# Fitting a nanobody to a MoaD family protein

The nanobody covers a largely hydrophobic patch of β-strands on a MoaD family protein from Methanobacterium, along with neighbouring loops and a short helical stretch.

Target sequence: MPEIKFLSNLADLTGEKSLTIEYDGEVSGLIDNLDTKFKGKDFKTTIIDDAGNVKDFVKILINGNDIRGTGGLSSPVKDDDEIVIFQTLAGG

Starting nanobody: EVKLVESGGGLVQPGGSLRLSCAASGGSAIWYVMGWYRQTPGKQRDLVADILQNGYINYGDSVKGRFTISRDNTKNTVYLQMNSLKPEDTAVYYCARFNITTVGGELELTDYWGQGTQVTVSS

Every structure and binding effect here is computed rather than measured. Each round tests a substitution in the template, the best design so far. Numbering is sequential, without an antibody scheme, and residues belong to the nanobody unless marked as the target's.

## Round 1

V33, in CDR1, has no stable target contact. Does V33→A matter?

Result: The variant ranks lower. Alanine makes no stable contact either, so the interface does not explain the drop; valine may support neighbouring side chains.

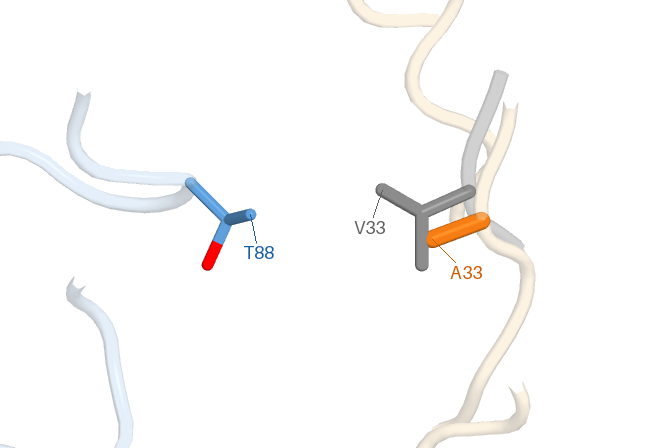
V33→A near target T88, with the old side chain gray, the new one orange and the target blue. In every panel, a dashed line is a polar contact in that particular model; the text goes by what most predictions agree on, which may be fewer bonds.

## Round 2

N54, in CDR2, only grazes target N65. What follows from N54→A?

Result: The substitution is predicted to be tolerated. That contact disappears, as does the one between W113 and target L89, suggesting that neither contributes much here.

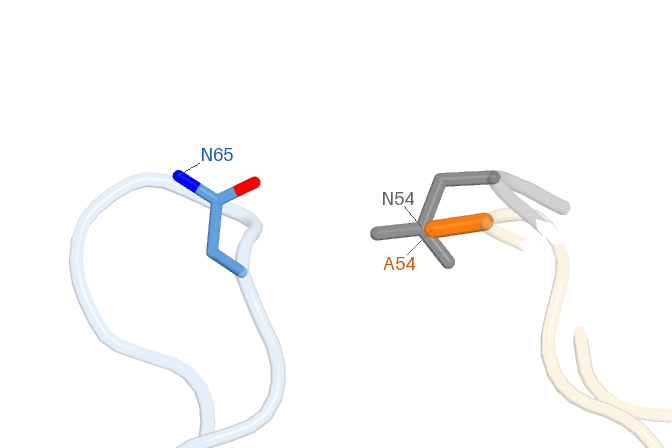
N54→A beside target N65.

## Round 3

L109, in CDR3, rests against target strand residues L7 and F86. How does L109→R fare?

Result: Predicted affinity is far lower. Arginine hydrogen-bonds to the backbone of target Q87 and T88, which probably cannot repay the lost hydrophobic packing.

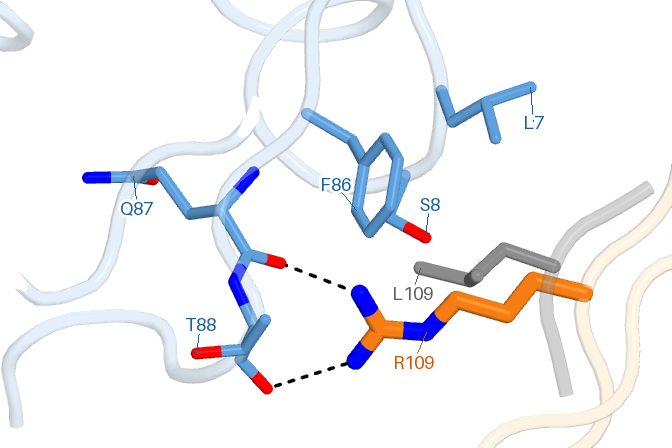
L109→R with target L7, F86, Q87 and T88.

## Round 4

D50, in CDR2, forms a salt bridge with target K59. What does D50→V do?

Result: It is predicted to be severely damaging. No reliable binding pose emerges, so new contacts cannot be assigned, but losing the charge pair is the likely cause.

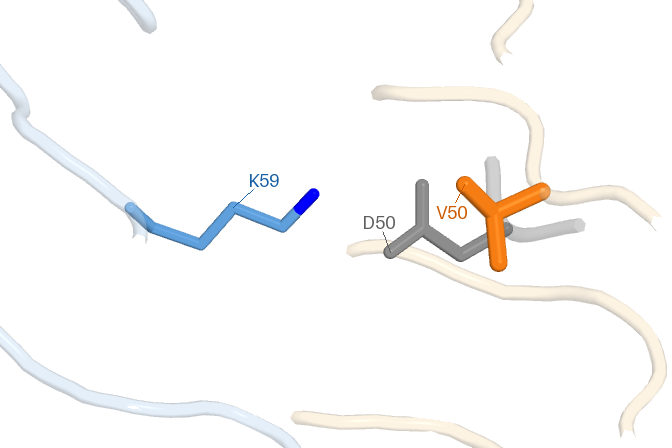
D50→V beside target K59.

## Round 5

Y56, in CDR2, lies against the target's helical R68 and G69 and hydrogen-bonds to that arginine's backbone. How does Y56→A compare?

Result: The ranking is about the same. Alanine merely brushes target D66, while V33 gains contact with target K59 and L52 with target L61, perhaps offsetting the missing ring.

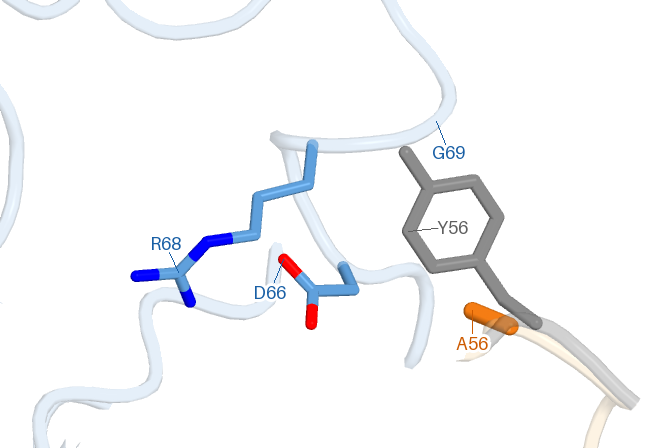
Y56→A with target D66, R68 and G69.

## Round 6

N58, in CDR2, lightly contacts target K59 and R68. What happens with N58→R?

Result: It underperforms in silico. Arginine hydrogen-bonds to the backbone of target D56 but brings positive charge near target K59 and R68, probably causing repulsion. Framework Y37 also loses its hydrogen bond to target T88.

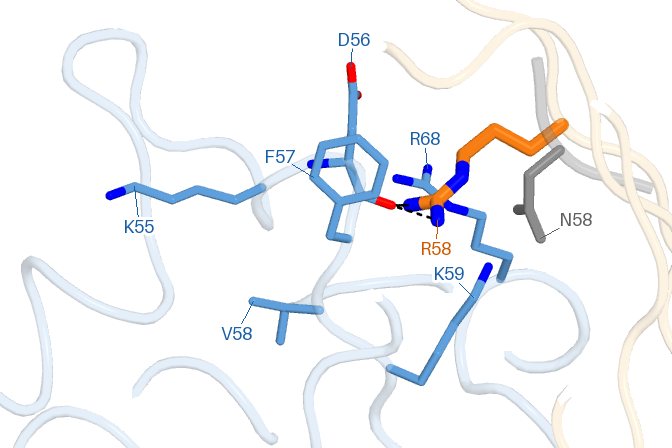
N58→R with target D56, K59 and R68.

## Round 7

I100, in CDR3, nestles against target L7 and F86. Where does I100→Y rank?

Result: It ranks lower. Tyrosine keeps target F86 but exchanges target L7 for L61, suggesting that the ring does not fit the space isoleucine fills.

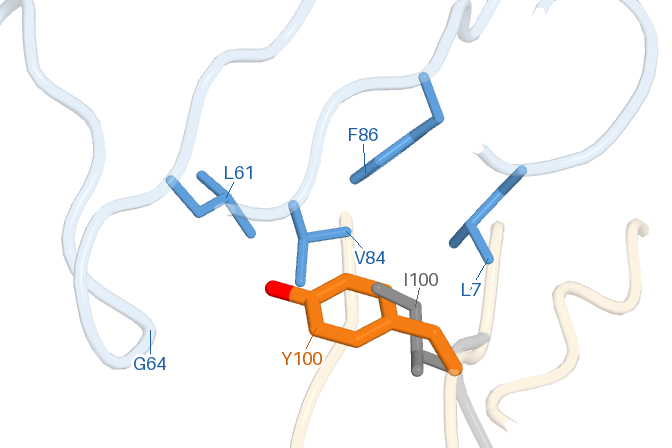
I100→Y with target L7, L61 and F86.

## Round 8

F98, in CDR3, covers target loop residue T88. What is the effect of F98→L?

Result: Predicted affinity is much lower. Leucine still touches target T88, so the contacts alone do not explain this. The aromatic ring may fill the space better or brace CDR3.

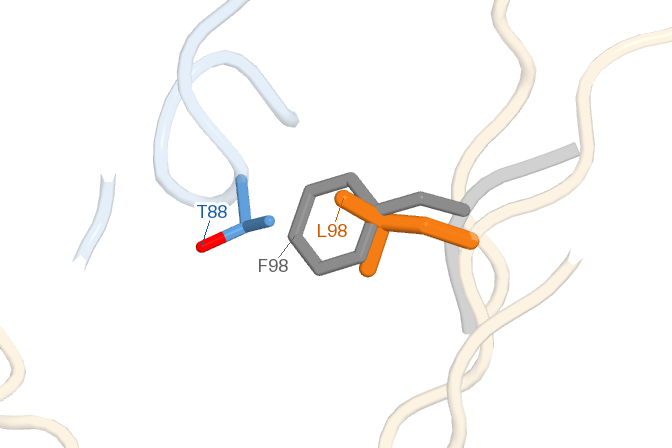
F98→L beside target T88.

## Round 9

L52, in CDR2, sits against target D66. How does L52→K perform?

Result: The variant underperforms heavily in silico. Lysine forms a salt bridge with target D66 but also approaches target K59. Repulsion there, beside the salt bridge made by D50, may outweigh the new attraction.

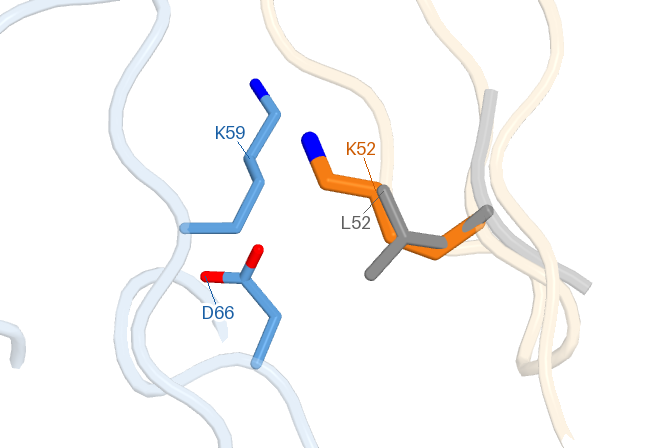
L52→K with target K59 and D66.

## Round 10

W31, in CDR1, contacts target L61 and F86 and hydrogen-bonds to the backbone of target G64. What does W31→Y bring?

Result: It ranks higher and becomes the template. Tyrosine lies against target L61 and G64 and hydrogen-bonds to target E82. V33 now reaches target K59 and L52 reaches target L61, so the smaller ring may let the loops settle closer.

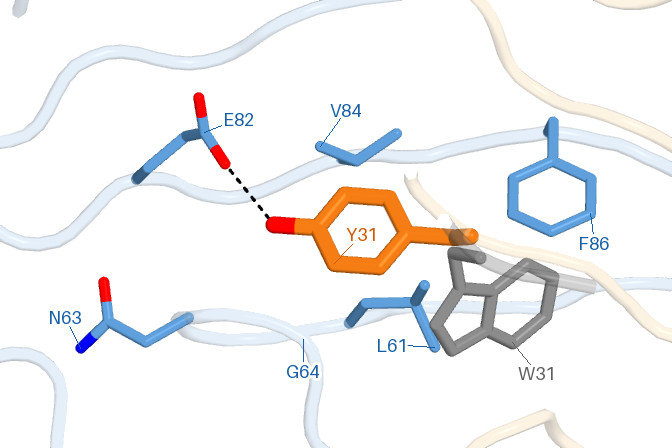
W31→Y with target L61, G64, E82 and F86.

## Round 11

In this template, E106 of CDR3 leans against target K17. Does E106→D make a difference?

Result: Predicted affinity is essentially unchanged. Aspartate keeps the contact and forms a salt bridge with that lysine, which apparently adds little. The template retains E106.

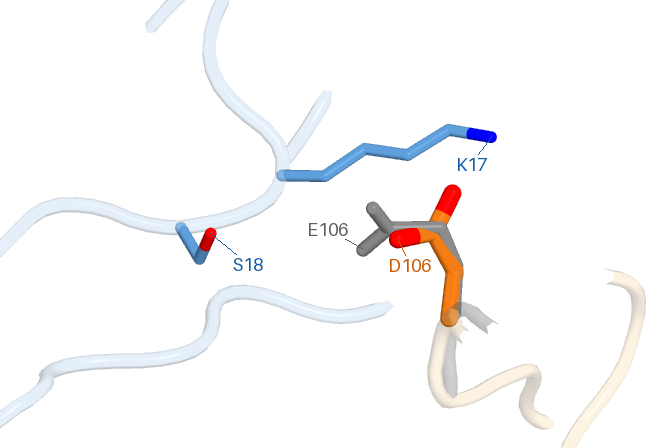
E106→D with target K17 and S18.

## Round 12

F98 still rests on target T88. How does F98→V compare?

Result: It ranks far lower. Valine touches target T88 and L89, but Y31, L52 and N54 lose their links to target E82, L61 and N65, respectively. Removing the ring may shift how the nanobody sits.

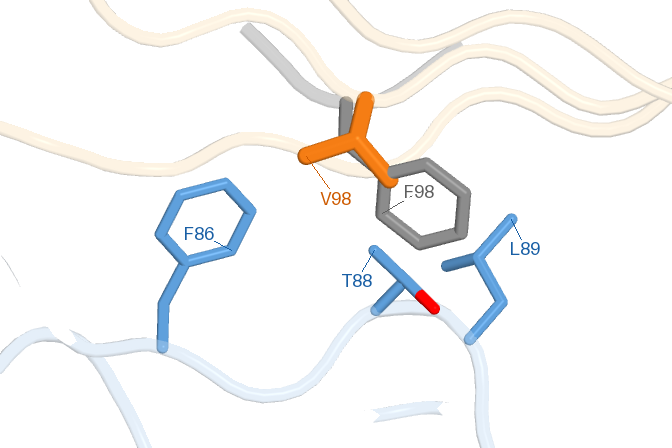
F98→V with target F86, T88 and L89.

## Round 13

What if F98→S replaces the same ring over target T88 with a small polar side chain?

Result: The substitution is predicted to be damaging. Serine keeps that contact, while Y31 trades target G64 and E82 for F86, and L52 leaves target L61. Neither aliphatic nor polar replacements seem to reproduce the ring's support.

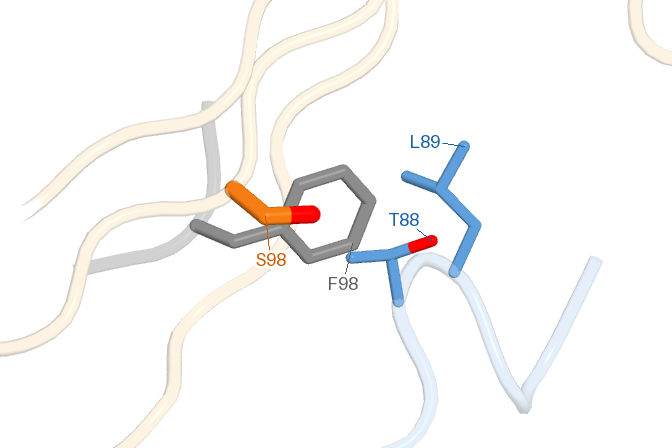
F98→S with target T88 and L89.

## Round 14

Y56 now contacts target D66, R68 and G69, still hydrogen-bonding to the arginine's backbone. What does Y56→F change?

Result: It ranks about level with the template, which keeps tyrosine. Phenylalanine preserves the packing without the hydrogen bond, so the hydroxyl appears dispensable.

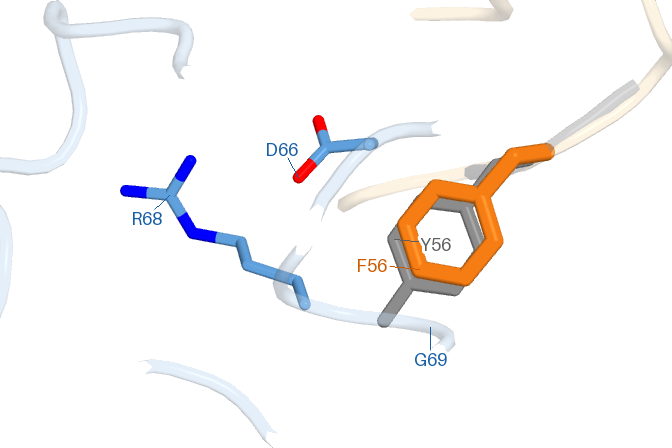
Y56→F with target D66, R68 and G69.

## Round 15

L52 lies against target L61 and D66. How does L52→D fare?

Result: It outperforms the template in silico and is carried forward. Aspartate's only evident interaction is a close approach to the like-charged target D66, which does not explain the gain. Nearby target K59 may favor an acid here, consistent with the lysine result. Elsewhere, N54 gains a hydrogen bond to the backbone of target G64, N58 meets target R68, and Y31 swaps target G64 and E82 for F86.

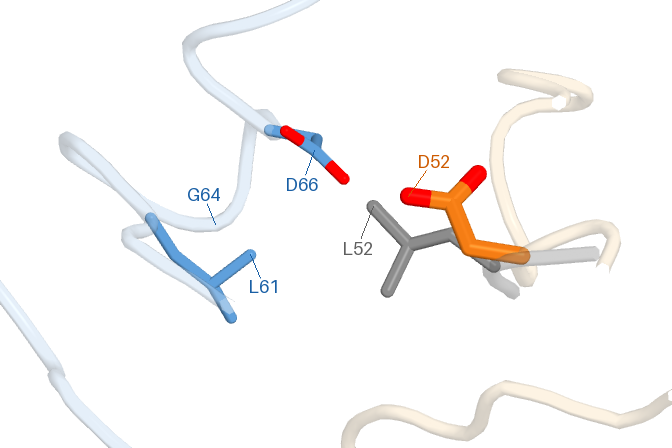
L52→D with target L61, G64 and D66.

## Round 16

I100 remains against target L7 and F86. What follows from I100→F?

Result: Predicted affinity is far lower. Phenylalanine keeps both partners, but Y31, L107 and W113 lose contact with target F86, K5 and L89, respectively. As with tyrosine, the ring is probably too bulky.

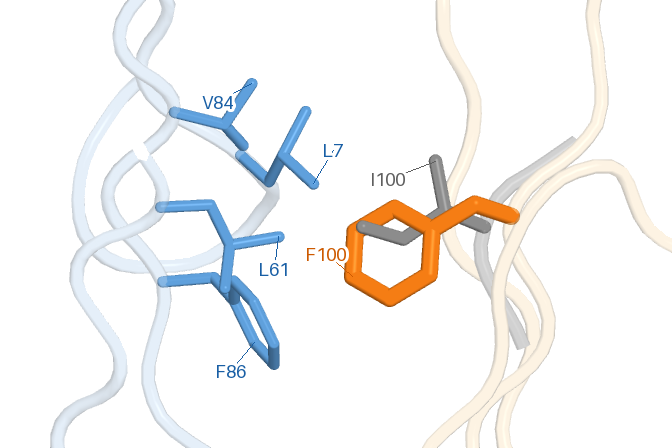
I100→F with target L7 and F86.

## Round 17

L109 touches target L7, S8 and F86. Where does L109→F rank?

Result: The variant ranks lower. Phenylalanine retains those partners, but L107 loses target V84 and the CDR2 contacts around target R68 rearrange. The larger side chain may displace its neighbours.

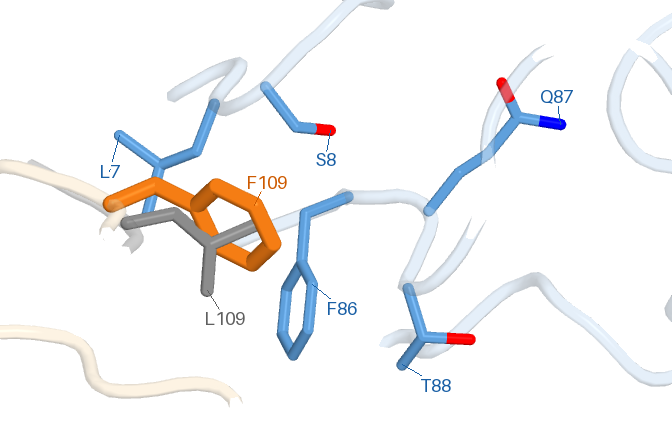
L109→F with target L7, S8 and F86.

## Round 18

In the current template, Y56 contacts target D66 and G69. What does Y56→V do?

Result: It is predicted to be advantageous and joins the template. Valine keeps those contacts and adds target R68, to which N58 now hydrogen-bonds, although E106 loses its salt bridge to target K17 and W113 leaves target L89. A compact, branched side chain may fit this spot best, but alanine and phenylalanine were tested in earlier templates.

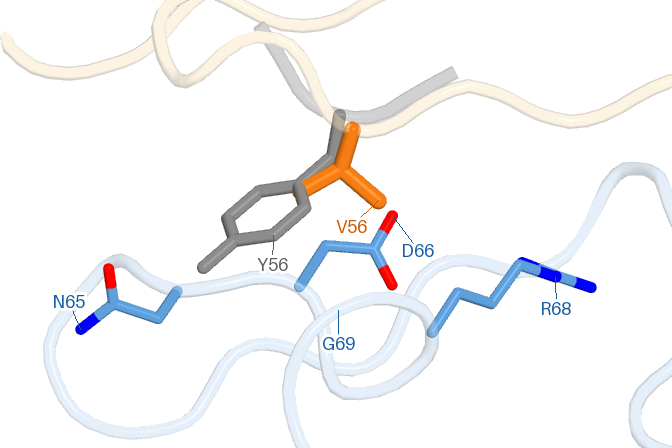
Y56→V with target D66, R68 and G69.

## What the target wants

The best design carries W31→Y + L52→D + Y56→V. It ranks far higher than the start, and its interface is predicted with confidence.

Final nanobody: EVKLVESGGGLVQPGGSLRLSCAASGGSAIYYVMGWYRQTPGKQRDLVADIDQNGVINYGDSVKGRFTISRDNTKNTVYLQMNSLKPEDTAVYYCARFNITTVGGELELTDYWGQGTQVTVSS

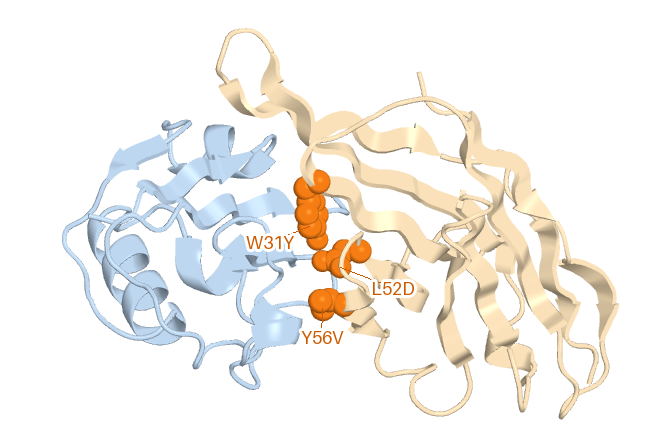
The final complex, with the target pale blue, the nanobody pale orange and the side chains that differ from the start as orange spheres.

The predictions favor aliphatic I100 and L109 against target L7 and F86, aromatic F98 over target T88, and acidic D50 paired with target K59. Around this core, they prefer tyrosine to tryptophan at 31, aspartate at 52, and valine at 33 and 56. Positions 54 and 106 tolerate the substitutions tried.

They disfavor positive charge at 52 or 58 near target K59, aromatic bulk at 100 or 109, arginine at 109, and loss of the ring at 98 or the acid at 50. An added hydrogen bond or salt bridge does not by itself raise predicted affinity, so each needs weighing against the surrounding packing and charge.